# Designing a minibinder against an Arcobacteraceae CI repressor domain protein

The target was a bacteriophage CI repressor N-terminal domain-containing protein from Arcobacteraceae. All structures and binding effects here were computed rather than measured, and may be mistaken.

Target sequence: MRIMSIVIAIKRFKMRKFDDILSRLYELLGVTKDTEFCNRYNVKANTLSTWKKRNTIPYELIVEISQNENFSLDYILKGQTQKNIVNYKEELLKTIDSLNNNEIKYLYYIAKSKELENGKDID

Starting binder: SEEKRREIISLIPQITSIMIQIEALMEKFQEQLGSGEEDEDDARLYDRLWELLDIKSNRLEEVIAS

Structure prediction before any mutation:
């Protein structure tokens, strides 16, 4: 179990490289070429090349794109296994914005029921 | 197997040290983002450290899977 934790941590660490971040961002955007990305977001080719060479992560740009496109920032920055966990919480919050009051009330009681099952072993 | 356990125990500190050094260089590069000053020795070490990380992490996975 402890060895599997370190293997997972190493894989997550390797996903923090800018090339890997960019690959996941391209996947979500449907972009396949650097020139396409640069044109779409007004990034100079030299700037993108420097970011790759230096592993310099343009956090402000990544946050702006993620917010505008409703992408999971945790997936883009950290990699694939967090996508499902982080996505569910973020997707639930978005879904709640589109629900009526009765539907929200139903979800509230479901969540409270689970909270009661998991958290009520307190002295 | 005992040989596999010894290799895993040896690899983990090496990988951890490499990851710590990479993070230190990443922090240094991030601080320099707008300054324009570059240390070519740091860039070369960074590339070398990623090479080593790949070699040793792939070896660790091989040993675990064997």

The 66-residue binder began as two helices joined by a loop. From its first helix, Ile8, Ile15, Met19 and Ile22 lay along a greasy strip formed by the target's Ile3, Ile10 and Phe13. From its second, Trp50 and Leu53 also met target Phe13, while Asp54 and Ser57 engaged target Lys14. The binder's loop and nearby residues rested against the target's stretch from Arg54 to Ile57. Each design was made from, and compared with, the best so far, called the incumbent. Mutations always refer to the binder.

Design 1. E23D/L53Y/L60V changed a glutamate that touched target Phe13 and paired with Arg16, a leucine on that same ring, and a leucine grazing target Val7 and Ile10. Predicted binding was weaker, and no reliable pose emerged. Tyrosine may have been too bulky beside target Phe13, but its effect was not isolated.

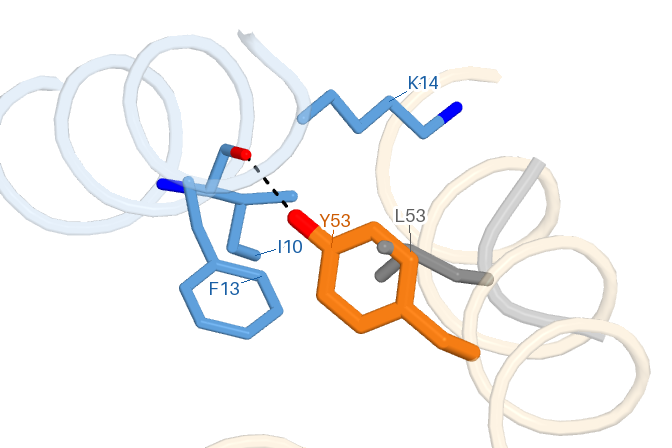
L53Y beside target Ile10, Phe13 and Lys14, with the old side chain in gray, the new one in orange and target residues in blue. Dashes in these pictures mark polar contacts in a single prediction; some don't hold up in repeat predictions, and the text doesn't count them.

Design 2. Y46W replaced a second-helix tyrosine that lay against target Asn55 and hydrogen-bonded to it. The calculation disfavored the change and could not place the binder with confidence. The larger indole, which lacks a hydroxyl, probably suited this polar spot poorly.

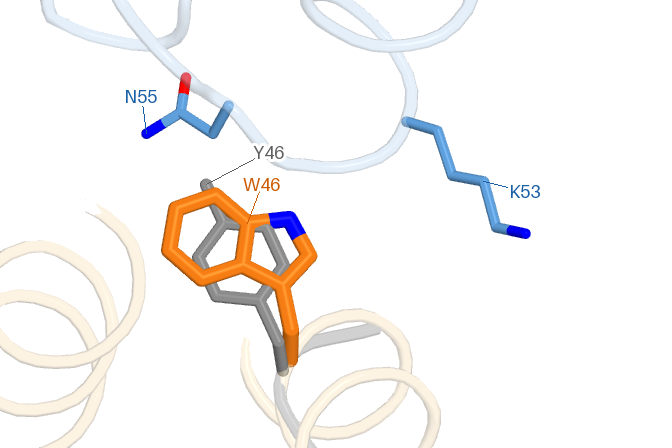
Y46W, laid onto the earlier pose, with target Lys53 and Asn55.

Design 3. E38Q neutralized a loop glutamate that formed a salt bridge with target Arg54. The modelled interaction got stronger, and this became the incumbent. Gln38 made no lasting contact, but the binder shifted: Met26 reached target Arg16, Asp54 gained a salt bridge to target Lys17, and Tyr46 bonded to the backbone of target Asn55. Contacts with target Thr56 and Ile57 were lost. Releasing the loop's salt bridge may have let the helices settle better.

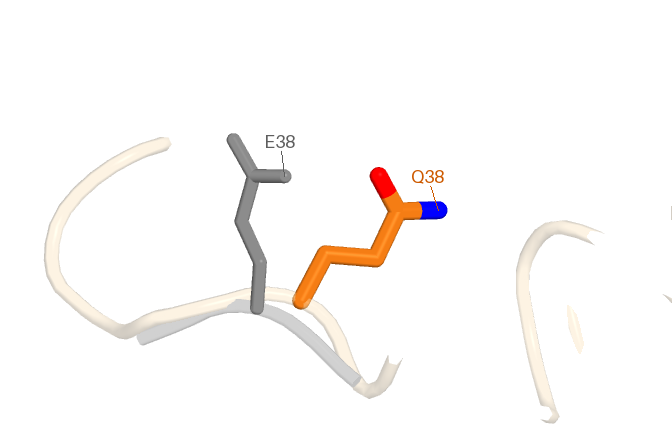
E38Q, with the old binder laid onto the new pose and no target residue close enough to draw.

Design 4. M19P/E23K/D54G altered the methionine on target Ile10 and Phe13, along with the acids paired with target Arg16, Lys14 and Lys17. Predicted binding was far weaker, with no dependable pose. Proline and glycine tend to destabilize helices, and the new lysine would likely be repelled by target Arg16, so any of the three could have contributed.

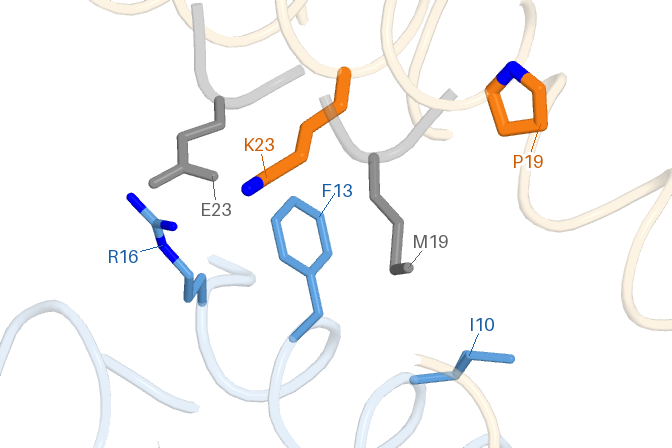
M19P and E23K, laid onto the earlier pose, with target Ile10, Phe13 and Arg16.

Design 5. I8F/I15Y/S57W put aromatic rings in place of isoleucines touching target Ile3 and Ile10 and a serine hydrogen-bonded to target Lys14. The modelled interface deteriorated sharply, and the binder's placement became uncertain. There was probably too little room against the target helix for this much added bulk.

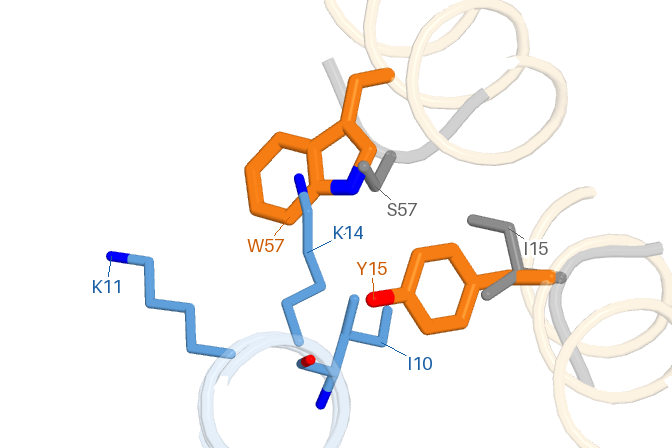
S57W and I15Y, laid onto the earlier pose, with target Ile10, Lys11 and Lys14.

Design 6. I22M/L33I/G34A changed a first-helix isoleucine on target Phe13, a loop leucine now on target Tyr59, and a glycine skimming target Glu60. The calculation strongly disfavored the set. Met22 kept its contact, but neither loop residue held the target, and the shifted binder lost Tyr46's backbone hydrogen bond. A branched residue followed by the loss of glycine may have restricted the loop's shape.

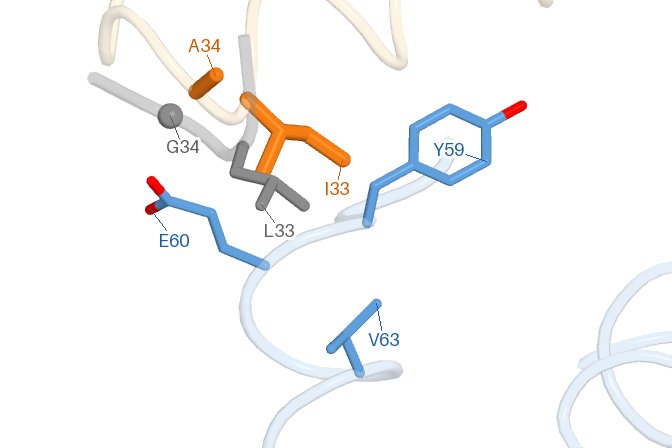
L33I and G34A with target Tyr59, Glu60 and Val63.

Design 7. M26E/Q32N/D54N replaced the methionine against target Arg16, a glutamine with no regular partner, and the aspartate bridging target Lys14 and Lys17. Together they were predicted to impair binding. In a shifted pose, Glu26 paired with target Arg16 and hydrogen-bonded to Asn55, while Asn54 kept only a hydrogen bond to target Lys14. The new polar contacts apparently did not repay the loss of nonpolar packing and of the lysine salt bridges.

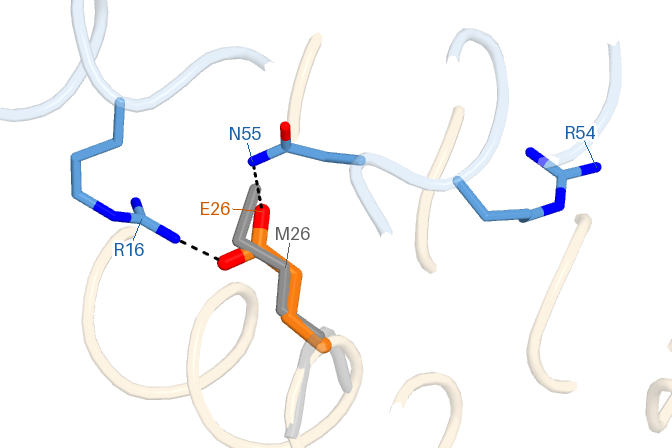
M26E, with the old binder laid onto the new pose, beside target Arg16, Arg54 and Asn55.

Design 8. E23D/Q32N/L33A shortened the acid paired with target Arg16, the idle glutamine, and the leucine on target Tyr59. The modelled interface improved, and all three were carried forward. Asp23 kept the salt bridge and also lay against target Phe13, while Ala33 still reached target Tyr59. Binder Glu27 gained target Lys78 and binder Gln30 gained target Leu77, though Tyr46's backbone bond and a salt bridge from binder Asp47 to target Arg54 disappeared. Shorter side chains may have allowed a closer approach. E23D and Q32N had each appeared in a losing design, so a set's result says little about any one member.

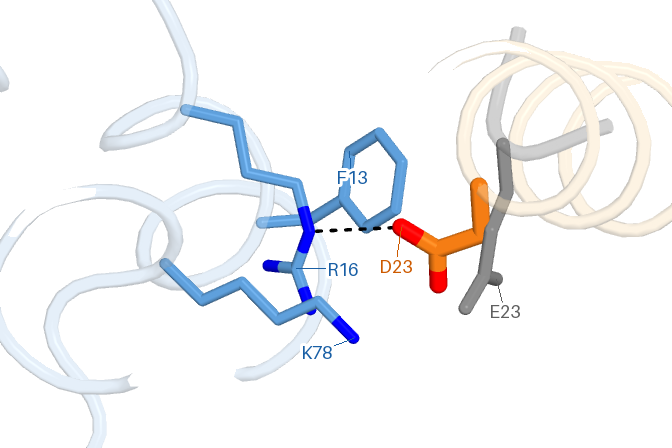
E23D with target Phe13, Arg16 and Lys78.

Design 9. P13I/D23E/M26E changed a first-helix proline with no stable contact, the aspartate on target Phe13 and Arg16, and the methionine on target Arg16. The modelled interaction got much weaker. The binder moved, bringing its Ile13 to target Ile110 and its Glu26 to target Asn55. Neither glutamate paired with target Arg16, and contacts with target Ile10, Tyr59 and Lys78 were lost. The first helix seems to have been drawn out of register.

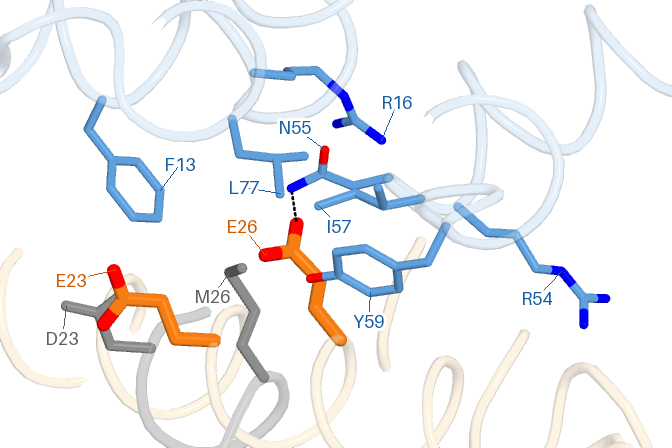
M26E and D23E among target residues including Phe13, Arg16, Asn55 and Tyr59.

Design 10. A33M/E61D/I64E replaced the alanine on target Tyr59 and two late second-helix residues: a glutamate that touched target Val7 and paired with Lys11, and an isoleucine on target Ile3. Predicted binding fell steeply. Met33 only brushed its partner, and Asp61 lost both of its own, probably for lack of reach. Glu64 still met target Ile3, but placed a charge against a hydrophobic side chain.

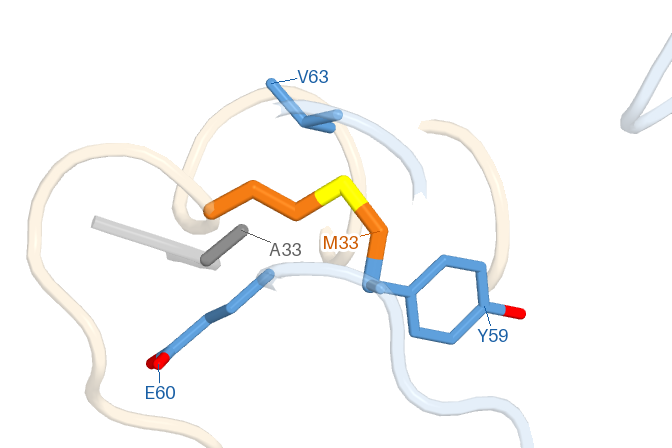
A33M with target Tyr59, Glu60 and Val63.

Design 11. A33L/W50Q/I64V changed the residues on target Tyr59 and Ile3, plus the tryptophan spanning target Phe13, Lys14, Arg16 and Lys17. This combination was heavily disfavored by the calculation. Leu33 and Val64 kept those partners, but Gln50 merely grazed target Lys17 and Asn55. Losing the indole was the likeliest cause, since its broad face can cover both an aromatic ring and the carbon stems of basic side chains.

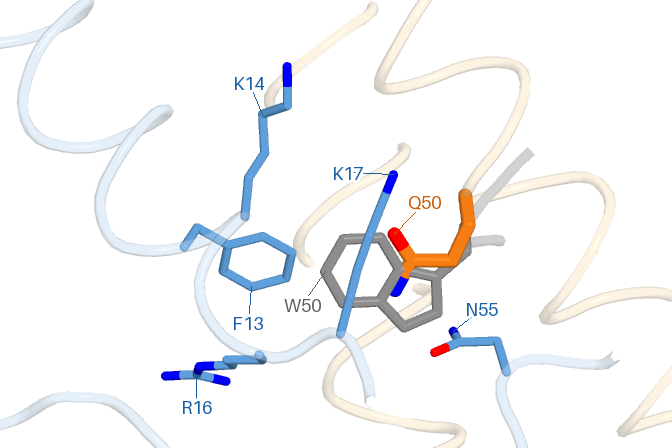
W50Q with target Phe13, Lys14, Arg16, Lys17 and Asn55.

Design 12. G34D gave a side chain to a loop glycine that had no persistent target contact. This single mutation was predicted to impair binding greatly. Asp34 found no partner, and binder Met26, Gln30 and Ala33 came away from target Arg16, Leu77 and Tyr59, respectively. The loop may need a backbone conformation that glycine adopts most easily, which would also fit the design containing G34A.

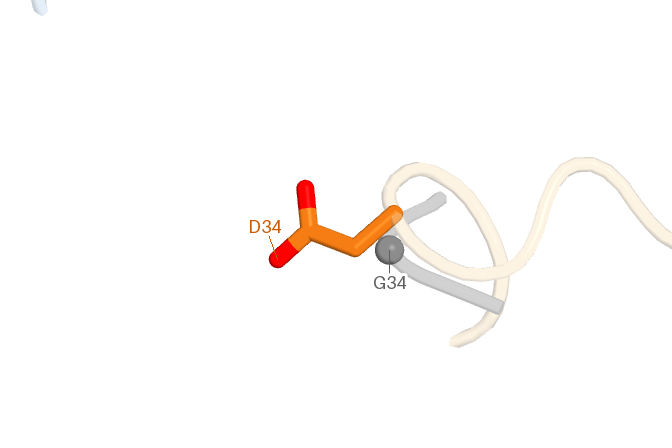
G34D, with the old binder laid onto the new pose and no target residue near enough to show.

Design 13. M19F/D23L/L53D altered three residues around target Phe13, which also reached target Ile10, Arg16 and Lys14, respectively. The modelled interaction weakened drastically, leaving no trustworthy pose. The set added a rigid ring, removed a salt-bridging acid and put a charge into a greasy patch, each a plausible cost.

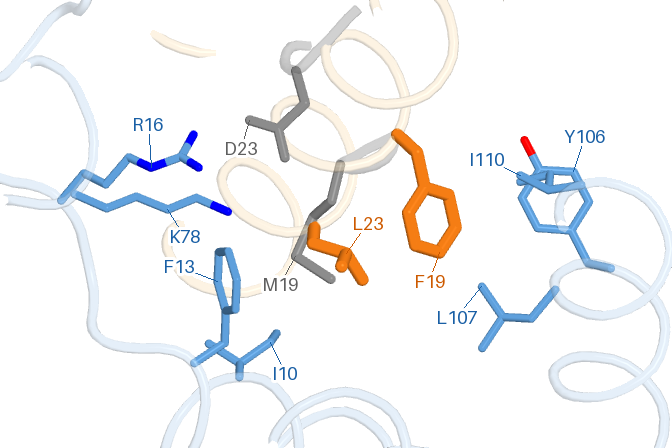
M19F and D23L among target residues including Ile10, Phe13, Arg16 and Lys78.

Design 14. Y46E replaced a tyrosine that by now only skirted target Arg16, Asn55, Ile57 and Tyr59. Predicted binding was essentially unchanged, and the incumbent stayed. Glu46 lay against target Tyr59 and hydrogen-bonded to it, while binder Ala33 moved from that ring to target Val63. The gains and losses apparently balanced.

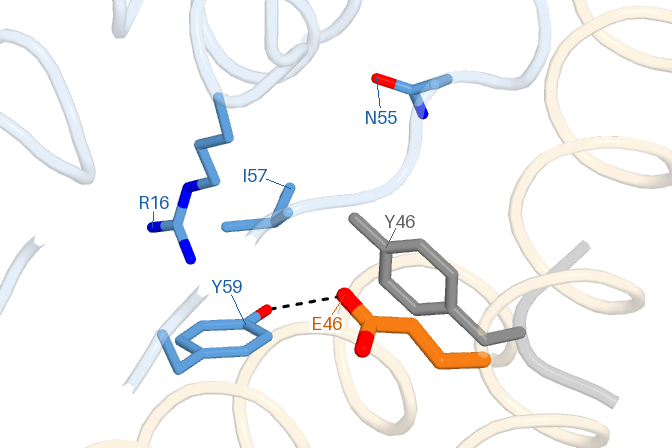
Y46E with target Arg16, Asn55, Ile57 and Tyr59.

Design 15. P13T/S17P/Y46E combined the same replacement of the loosely held tyrosine with changes at two first-helix positions lacking regular contacts. The calculation favored this design, and it became the incumbent. Glu46 again bonded to target Tyr59, binder Met26 gained that ring, and binder Ala33 moved to target Val63. Because Y46E alone was neutral, the gain presumably involved Thr13 or Pro17. Neither held the target, so the contacts do not explain it, although moving a proline could alter the helix's bend.

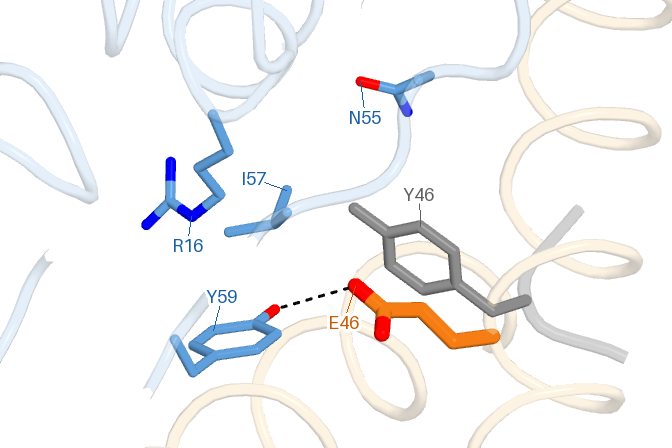
Y46E beside target Arg16, Asn55, Ile57 and Tyr59.

Design 16. R5M/M26I/E37K changed a first-helix arginine and a loop glutamate, both without stable partners, and the methionine on target Arg16, Tyr59 and Leu77. Predicted binding was stronger, and the three mutations were kept. Met5 reached target Ile3, Ile26 retained target Arg16 and Tyr59, and Lys37 came just within reach of target Glu60. Added hydrophobic cover and a better charge match near the loop may both have helped.

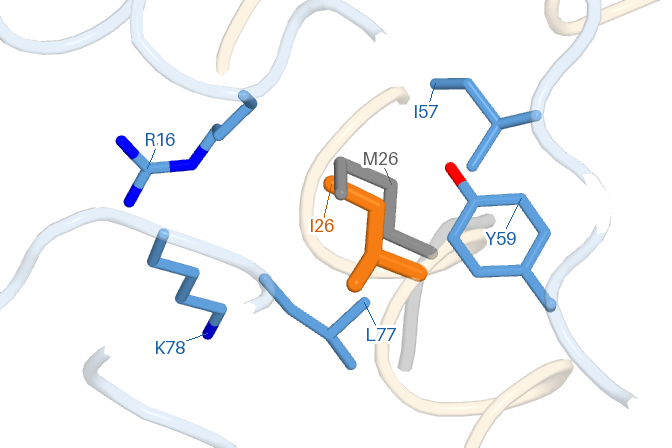
M26I with target Arg16, Ile57, Tyr59, Leu77 and Lys78.

Design 17. D23Y/F29H/E46S replaced the aspartate on target Phe13 and Arg16 and two residues holding target Tyr59. The modelled interface deteriorated markedly. The binder shifted, all three new side chains made only glancing contacts, and its Ile26 lost both partners. Binder Gln30 moved onto target Tyr59, apparently too little to replace the lost salt bridge, hydrogen bond and ring packing.

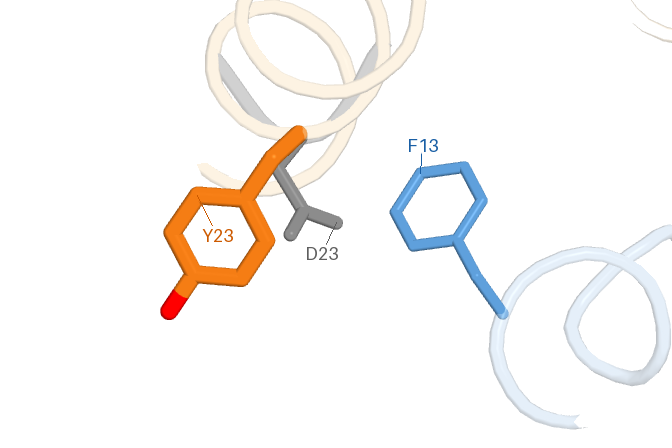
D23Y, with the old binder laid onto the new pose, beside target Phe13.

Design 18. G36N/K37E/I64N changed two loop residues at the edge of target Glu60 and the isoleucine on target Ile3. The calculation disfavored them by a wide margin and settled on no clear pose. Glu37 could have repelled target Glu60, Asn64 offered less hydrophobic surface, and losing glycine may have stiffened the loop.

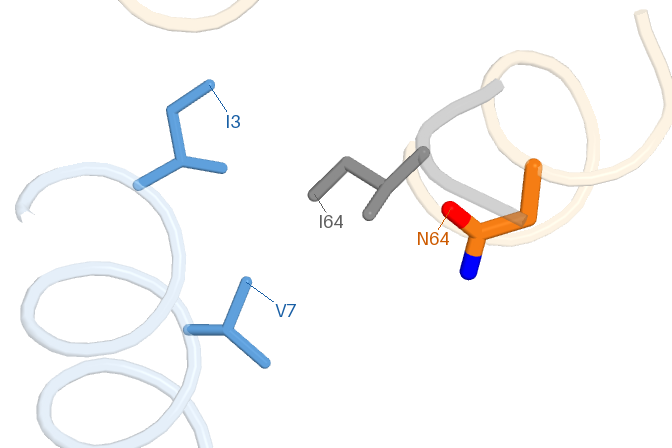
I64N, laid onto the earlier pose, with target Ile3 and Val7.

Design 19. I12T/I15F/E61N replaced the isoleucines on target Ile6 and Ile10 and the glutamate on target Val7 and Lys11. The modelled interaction got weaker. Thr12 and Phe15 kept their partners, but Asn61 held nothing. Binder Met19 lost target Ile10 and binder Leu53 lost target Lys14, though binder Gln38 gained target Tyr59. The missing salt bridge and crowding by the new ring were plausible causes.

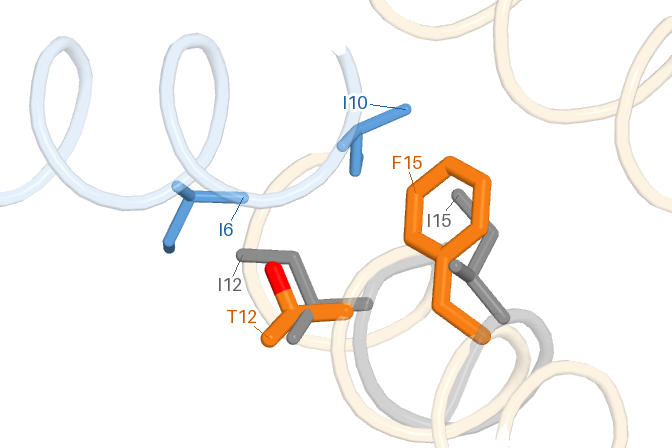
I12T and I15F with target Ile6 and Ile10.

The best overall was design 16, carrying R5M/P13T/S17P/E23D/M26I/Q32N/L33A/E37K/E38Q/Y46E. Its interface was modelled with confidence, and its predicted binding was far stronger than the starting binder's.

Final binder: SEEKMREIISLITQITPIMIQIDALIEKFQENAGSGKQDEDDARLEDRLWELLDIKSNRLEEVIAS

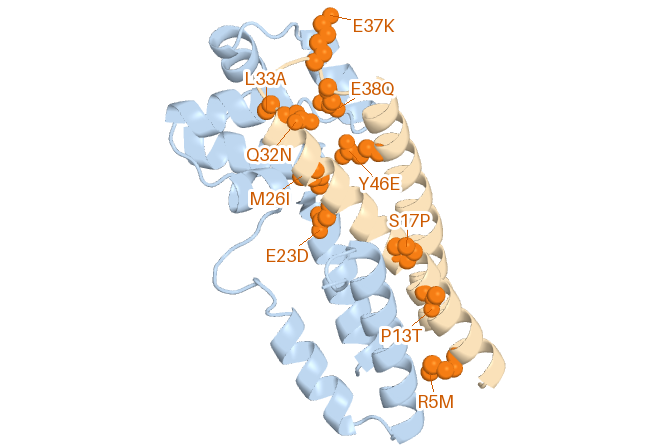
The final complex, with the target in pale blue, the binder in pale orange and side chains that differ from the start as orange spheres.

The predictions favor a binder that covers the target's Ile3, Ile6, Ile10 and Phe13 with moderately sized nonpolar side chains, here Met5, Ile12, Ile15, Met19, Ile22, Leu53 and Ile64. At the center, they favor a broad aromatic, binder Trp50, over target Phe13 and its basic neighbors. Acids suit that basic rim: binder Asp23 for target Arg16, Asp54 for target Lys14 and Lys17, and the longer Glu61 for target Lys11. A small polar residue, binder Ser57, also serves target Lys14.

Around target Tyr59, the calculations favor nonpolar packing from binder Ile26 and Phe29, and accept a hydrogen-bonding glutamate at binder position 46. Binder Gln30 and a small Ala33 extend the interface to target Leu73, Leu77 and Val63. In the binder's loop, glycine at 34 is favored over aspartate, and glutamine at 38 over glutamate.

The predictions argue against tryptophan at binder position 46, extra rings along the hydrophobic strip, charged or polar replacements at 26, 50, 53 and 64, and removal of the rim's acids. Apart from the tests at 34, 38 and 46, these preferences rest on modelled contacts and grouped mutations, so each is tentative.